Researcher: How does a nanobody grip a site where aromatic rings, which favor burial, lie beside carboxylates, which need water or polar partners? The target is a Knr4/Smi1-like domain-containing protein from Halobacteria.

Target: MTATDSSIGEQAVAHLVEHGYGPRSEIRGCTDEELDSLEEQFDLELPAAYRSCMRHIRADTNGFFRGSEFTYPAPKYQRQFAEDSLDEWEHLDFSFDHSDFVFRGLQGSAFWFFDTEAGADPPVYRYMEDEEPELVSDTFSEWLFDEIRKRGTNAGDE

Starting nanobody: QVQLQESGGGLVQAGGSLRLSCAASGQLLSNYNMGWFRQAPGKEREFVALIRWSGGNTYYADSVQGRFTISRDNAETTVYLQMNSLKPEDTAVYYCAAIKGLSIFYVNENDYWGQGTQVTVSS

Computed backbone of the complex, before any changes:
């Protein structure tokens, strides 16, 4: 029995194709230089699952996450934008640690983050105005795969 | 319905300065941030600068950091982009926008955009 070595990033591509964001030949991701620039900017190491997935996901790829603040270069700005929003909300019972990486926003009303030191595929938290941060997925990869399935255009065929 | 009108574009020599203005009319909700984007011929529209509705915090693309300054009139919904040390690479149509969050690559249905003003930097 031959074991198939498959990265989390290749699993993300399979989900994208399965849910109508293909074909595979049109799926493009971040370069290593782009991901390295995030690590340099924030003085942290990106989790392996995040790096692996984002090598296959970039803005404008067949409409995935259209209208959302998830794809590169949005993460370059999300940490500061999220901190400014927390300051505006005046309910400052939460603040980000240095190791937190804010990887998604939703029009200034919610932010998704993980602790980059919490493992290769870390838990995902979401912070919303007037709410304490909520654990929304045990791992980044499961969060991402759920988002791909939820946004897919072929629900009747699946 | 919000309408945005840019002004202040033109022809300028490299090393020069230019100030763009954007006047908003209509009712702009307080969760919209004002910003500037630009598009050179044959290229995708790109983020330049953004200023938050409240607090006045600002965000800049790497390519303009230290050369461009976004600001807003405290009493009005007019936003300015002061562009110093201009380079030929800054040549583009500049668009004013009112956006929620940080929509850098996508035009969302809820965003408002001006018609654009041409900036041409000659060498």
């Amino acid at each position: 029995m031959t074991a198939t070595d498959s990265s989390i990033g290749e699993q993300a591509v399979a989900h994208l194709v399965e849910h109508g964001y293909g074909p595979r030949s049109e799926i493009r991701g971040c370069t290593d230089e782009e991901l390295d620039s995030l690590e340099e900017q924030f003085d942290l190491e990106l989790p392996a699952a995040y790096r692996s997935c984002m090598r296959h996901i970039r803005a404008d790829t067949n409409g995935f996450f259209r209208g959302s603040e998830f794809t590169y270069p949005a993460p370059k700005y999300q940490r500061q934008f999220a901190e400014d929003s927390l300051d505006e909300w005046e309910h400052l019972d939460f603040s980000f640690d240095h190791s937190d990486f804010v990887f998604r926003g939703l029009q200034g009303s919610a932010f998704w983050f993980f602790d980059t030191e919490a493992g290769a595929d870390p838990p995902v938290y979401r912070y919303m105005e007037d709410e304490e941060p909520e654990l929304v997925s045990d791992t980044f990869s499961e969060w991402l795969f759920d988002e791909i399935r939820k946004r897919g255009t072929n629900a009747g065929d699946e | 319905q919000v309408q945005l009108q840019e002004s202040g574009g033109g022809l300028v020599q490299a090393g020069g300065s230019l100030r763009l203005s954007c006047a908003a009319s209509g009712q702009l909700l307080s969760n919209y941030n004002m910003g500037w984007f630009r598009q050179a011929p044959g290229k995708e529209r790109e983020f330049v600068a953004l200023i938050r509705w409240s607090g006045g915090n600002t965000y800049y693309a790497d390519s303009v950091q230290g050369r461009f300054t976004i600001s807003r009139d405290n009493a009005e919904t007019t936003v300015y982009l002061q562009m110093n040390s201009l380079k030929p690479e800054d040549t583009a149509v500049y668009y004013c926008a009112a956006i929620k969050g940080l929509s850098i690559f996508y035009v969302n249905e809820n965003d408002y955009w001006g018609q654009g003003t041409q900036v041409t930097v000659s060498s």

Modeller: All structures and outcomes here are computed, with each effect judged from a predicted interface rather than measured. Numbering is sequential along each chain, not by an antibody scheme.

Researcher: Is the L102P design, altered in CDR3, predicted to bind more strongly?

Modeller: No, it is predicted to bind far more weakly. L102 rests against target E69, Y77, Q78 and F81, and its backbone hydrogen-bonds to E69. With proline, no reliable complex emerges, perhaps because proline lacks an amide hydrogen and constrains the loop.

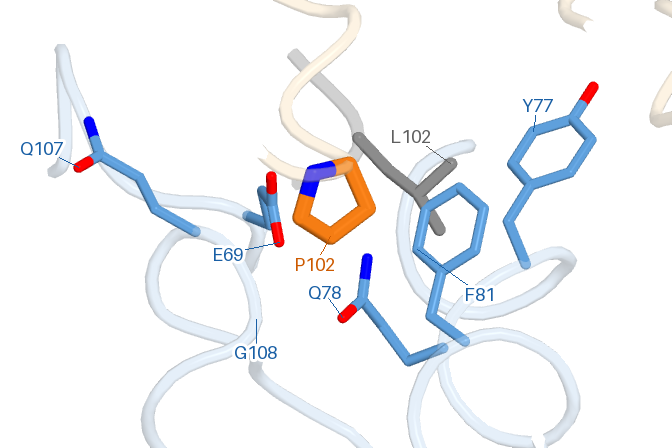
L102P, old side chain gray and new orange, with target E69, Y77, Q78 and F81 in blue. Only one of the repeated predictions is pictured each time, with dashes for its possible hydrogen bonds; the text goes by what most predictions agree on, which may be fewer bonds.

Researcher: Does G101I/L102Y/Y106R bind less or more avidly than the working design?

Modeller: Far less avidly, by prediction. In CDR3, G101 skims the target, L102 meets its aromatic patch and Y106 lies against target R66. The variant cannot be placed confidently. Crowding or repulsion between arginines could contribute.

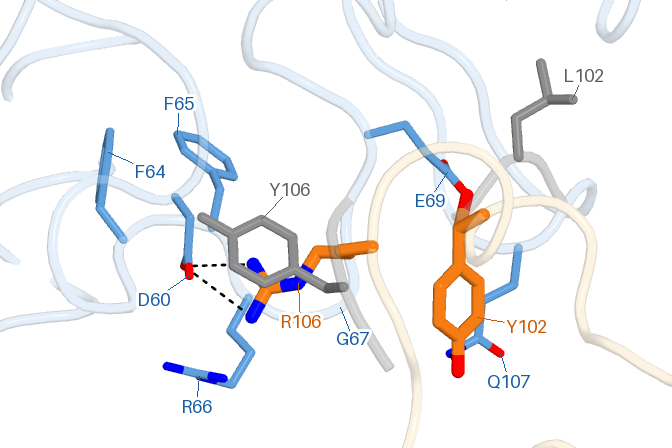
L102Y/Y106R with target R66, G67 and E69.

Researcher: After R52K/S54E/L102F, does the binder attach better?

Modeller: No, it is expected to attach less well. In CDR2, K52 keeps arginine's links to target S85 and E88 but loses the hydrogen bond to the F81 backbone. E54 brings a like charge against target E88, and F102 loses target Q78. Any of these could matter.

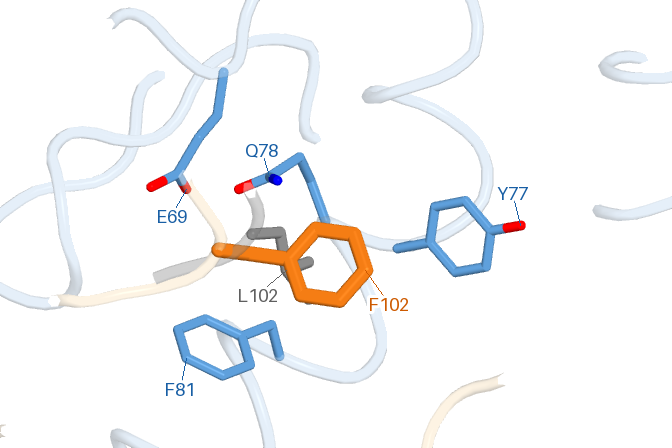
L102F with target E69, Y77, Q78 and F81.

Researcher: Is D111N predicted to bind more strongly?

Modeller: Yes, modelled binding is stronger, and this becomes the working design. Neither side chain at this CDR3 position touches the target consistently, so direct contacts don't explain it. The binder shifts, bringing I104 onto target F81 and L102 onto target G108, while N57 loses its hydrogen bond to target D84.

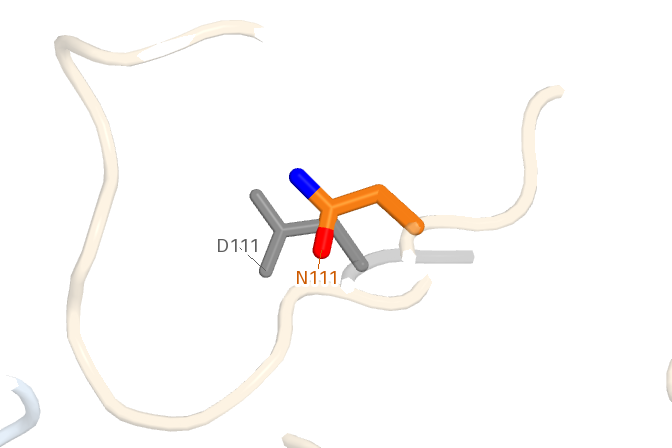
D111N, with no target residue near enough to draw.

Researcher: Would F105Y make binding less or more avid?

Modeller: Less avid, as modelled. F105 in CDR3 covers target P73, A74 and Y77, with a backbone hydrogen bond to E69. Tyrosine trades these for target A59, suggesting that its hydroxyl suits the largely nonpolar patch poorly.

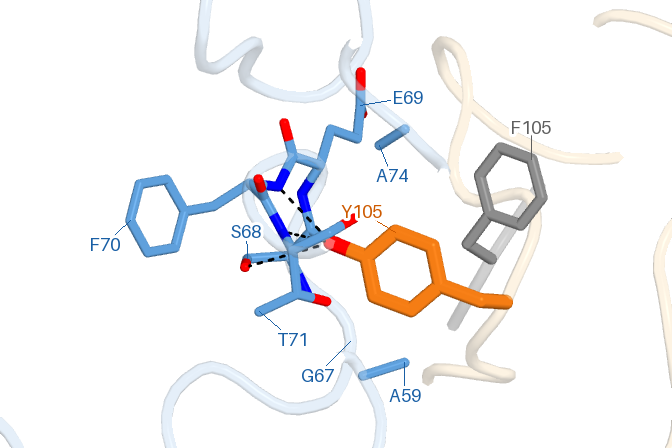
F105Y with target A59, E69 and A74.

Researcher: Does the binder attach better with S54R/G101D/S103I?

Modeller: No, predicted attachment is much poorer. The original small residues only graze target E88, E69 and Q107, and the variant has no dependable placement. Added bulk or charge may be hard to accommodate there.

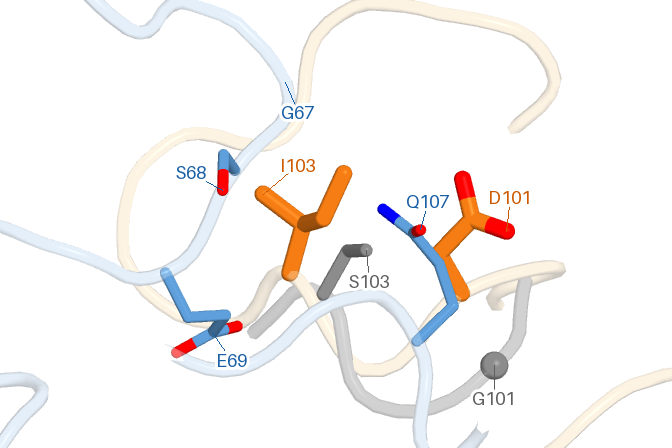
G101D/S103I with target S68, E69 and Q107.

Researcher: Is stronger binding predicted for N31S/K100P/L102N?

Modeller: No, the prediction is weaker binding. Position 31 in CDR1 has no lasting contact either way, and P100 loses lysine's light touch on target Q107. Where leucine presses against target F81 and G108, polar N102 only brushes them, so lost hydrophobic contact is a plausible cause.

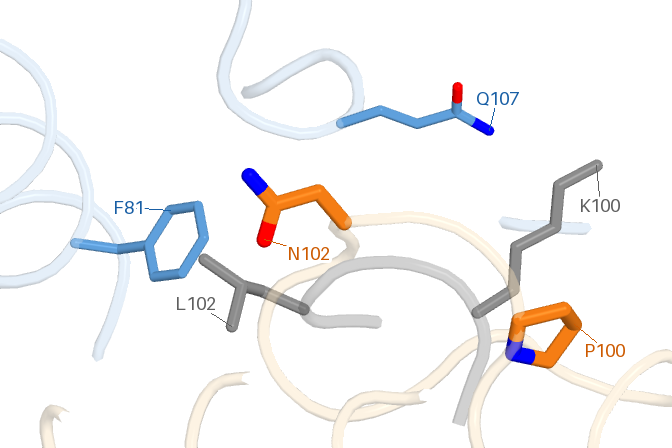
K100P/L102N with target F81 and Q107, the old binder laid onto the new pose.

Researcher: Does S103T bind less or more avidly?

Modeller: Less avidly, the prediction says. S103 in CDR3 hardly reaches target E69, whereas threonine hydrogen-bonds to it through both backbone and side chain. Binder R52 loses its bond to the target F81 backbone, but the contacts don't clearly explain the decline.

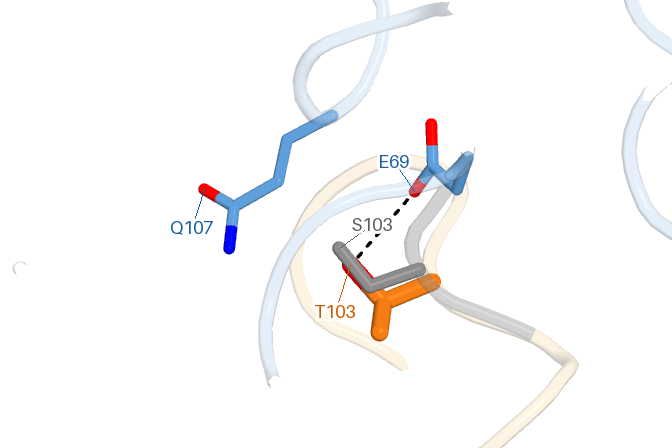
S103T with target E69 and Q107.

Researcher: After S103P/I104F/F105Y, is attachment better?

Modeller: No, computed attachment is poorer. The binder shifts, and F104 takes over target P73, A74 and Y77 while giving up isoleucine's contact with F81. P103 and Y105 make no stable contact, and positions 104 and 105 both lose their backbone bonds to target E69.

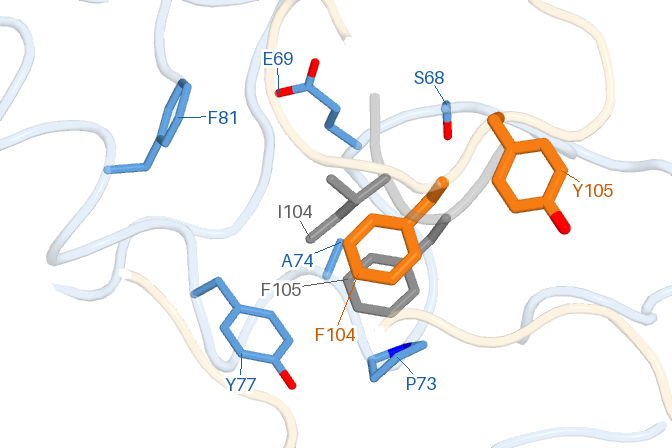
I104F/F105Y with target E69, P73, A74, Y77 and F81.

Researcher: Is G55R predicted to bind more strongly?

Modeller: Yes, predicted binding strengthens, and G55R joins D111N in the working design. This CDR2 glycine scarcely meets target E88, while arginine lies along it and hydrogen-bonds to the target D87 backbone. Binder S54 also gains a bond to E88. A long, positive side chain plausibly suits this acidic helix end.

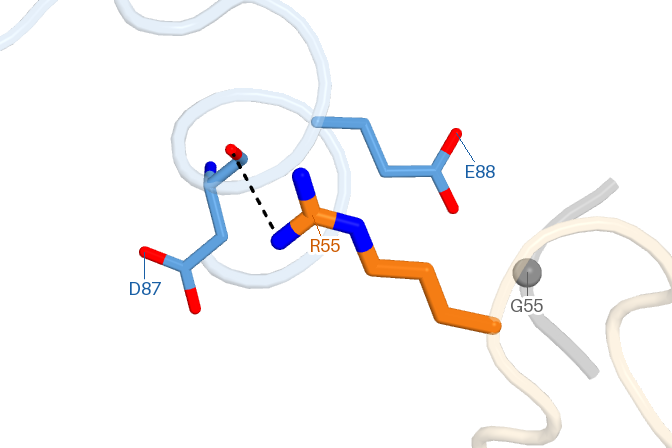
G55R with target D87 and E88.

Researcher: On this background, does F105Y bind less or more avidly?

Modeller: Less avidly, again by prediction. Tyrosine leaves target E69, P73, A74 and Y77 for A59, and the pose moves. The repeat supports the idea that the hydroxyl is unwelcome.

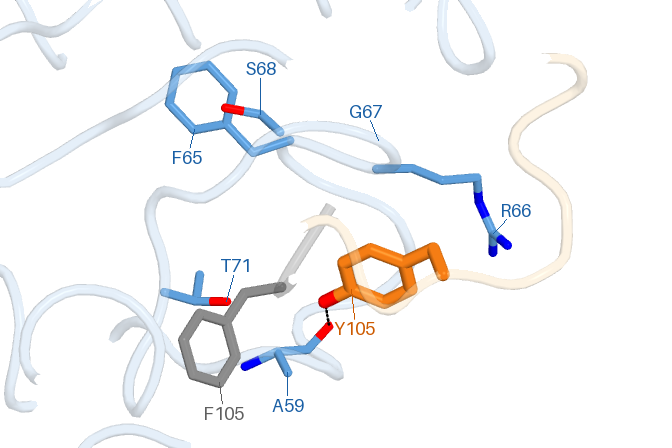
F105Y with target A59, R66 and S68, the old binder laid onto the new pose.

Researcher: Does the binder attach better after R52H?

Modeller: No, it is modelled to attach far less well. R52 hydrogen-bonds to target S85 and the F81 backbone and forms a salt bridge with E88. Histidine merely grazes E88. Shorter and mostly neutral, it probably cannot sustain that network.

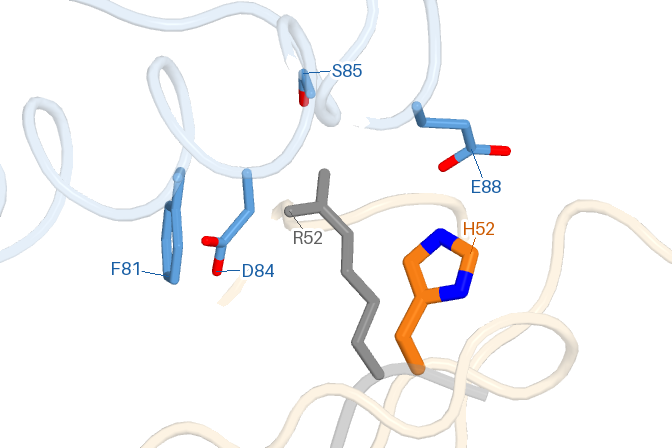
R52H with target F81, D84, S85 and E88.

Researcher: Is I99L/Y106P/V107Y predicted to bind more strongly?

Modeller: Yes, stronger binding is predicted, and all three CDR3 replacements enter the working design. Contact with target R66 and G67 passes from Y106 to Y107, while L99 and P106 have no persistent contact. Binder L102 gains a backbone-to-backbone bond with target Q107, and S103 bonds to target E69, though F105 loses its bond there. The loop may fit better, but no single replacement can be credited.

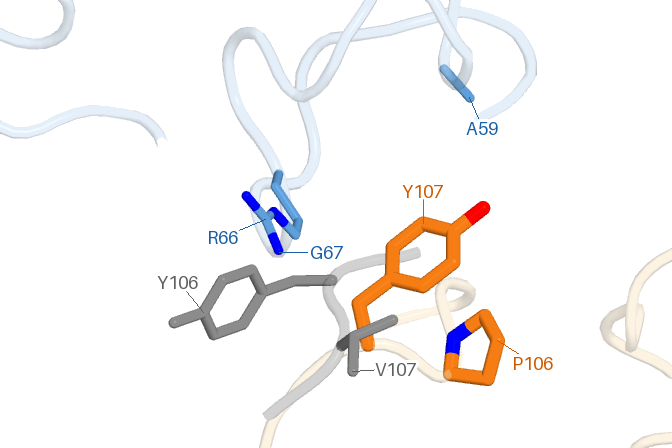
Y106P/V107Y with target A59, R66 and G67, the old binder laid onto the new pose.

Researcher: Is Y59F/L102Y/I104Y less or more avid?

Modeller: Far less avid in the prediction, with no trustworthy pose. Y59F removes the CDR2 hydroxyl that bonds to target D84. L102 and I104 both sit against target F81, where two tyrosines may be too bulky.

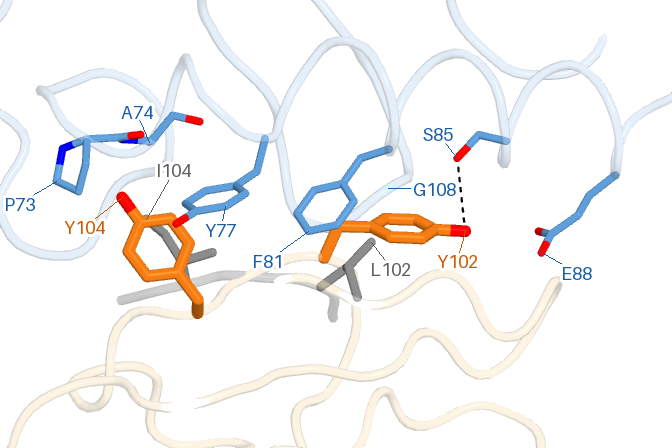
L102Y/I104Y with target P73, Y77, F81 and G108.

Researcher: With R52M/L102V/I104L, does it attach better?

Modeller: No, expected attachment is poorer. Methionine touches target D84 but loses arginine's hydrogen bonds and salt bridge. V102 and L104 both retain target F81, though L104 loses P73. That points toward position 52 without isolating it.

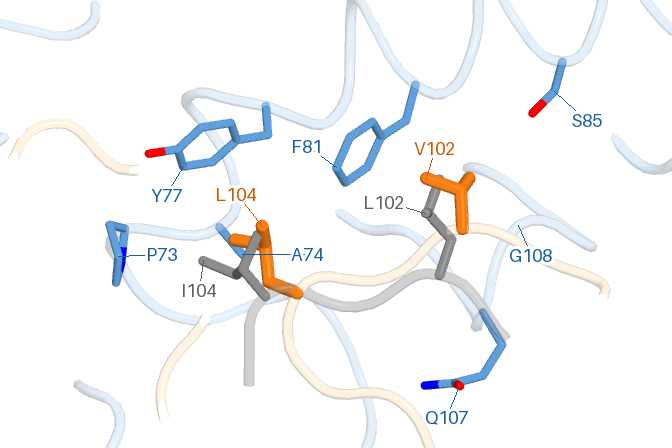
L102V/I104L with target P73, Y77, F81 and Q107.

Researcher: Is S103T predicted to bind more strongly in the present working design?

Modeller: No, predicted binding is comparable, so serine stays. S103 already hydrogen-bonds to target E69, and threonine keeps that bond and adds packing. Binder R52 again loses its bond to the target F81 backbone, so that loss alone hardly explains the earlier decline.

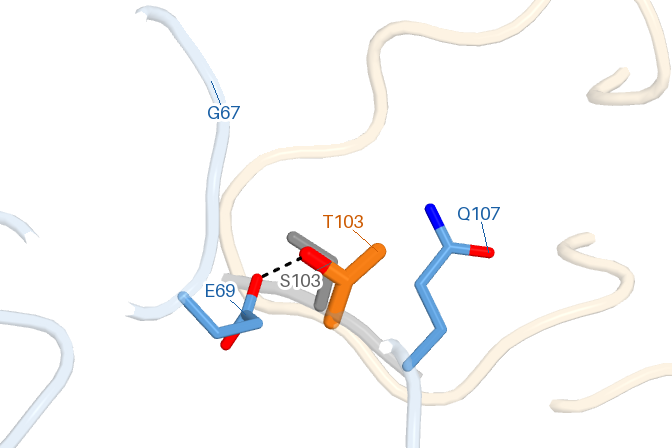
S103T with target G67, E69 and Q107.

Researcher: Which design comes out best overall?

Modeller: G55R/I99L/Y106P/V107Y/D111N, which has a confidently modelled interface and is predicted to bind far better than the start.

Its sequence: QVQLQESGGGLVQAGGSLRLSCAASGQLLSNYNMGWFRQAPGKEREFVALIRWSRGNTYYADSVQGRFTISRDNAETTVYLQMNSLKPEDTAVYYCAALKGLSIFPYNENNYWGQGTQVTVSS

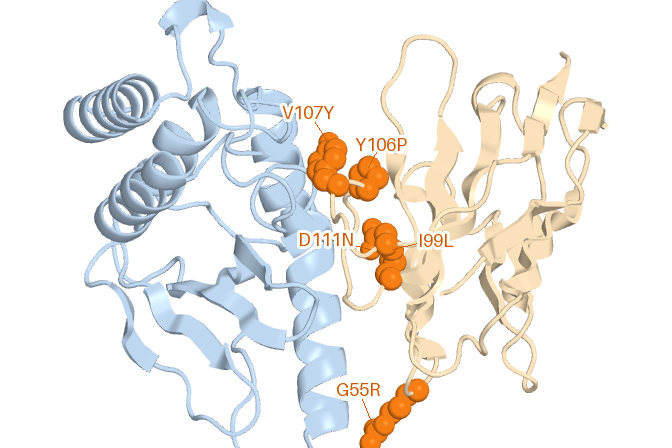
The final complex, target pale blue and binder pale orange, with side chains that differ from the start as orange spheres.

Researcher: What does this target want from a binder?

Modeller: The predictions favor positive charges and hydrogen-bond donors in CDR2, facing the target's acidic stretch. R52 reaches target F81, S85 and E88, S54 bonds to E88, R55 pairs with E90, and Y59 bonds to D84. In CDR3 they favor nonpolar L102, I104 and F105 over target P73, A74, Y77 and F81, a small hydroxyl side chain at 103 for target E69, and a tyrosine against target R66 and G67. Asparagine is preferred to aspartate at binder position 111, apparently indirectly. Framework F47 and D62 meet target Y77 and K76, though neither is varied.

The predictions argue against proline at binder position 102, tyrosine at 105 and histidine at 52. Other departures from R52, aromatics at 102 or 104, and larger residues at 101 also fare poorly, but only in combinations, so those warnings are less certain.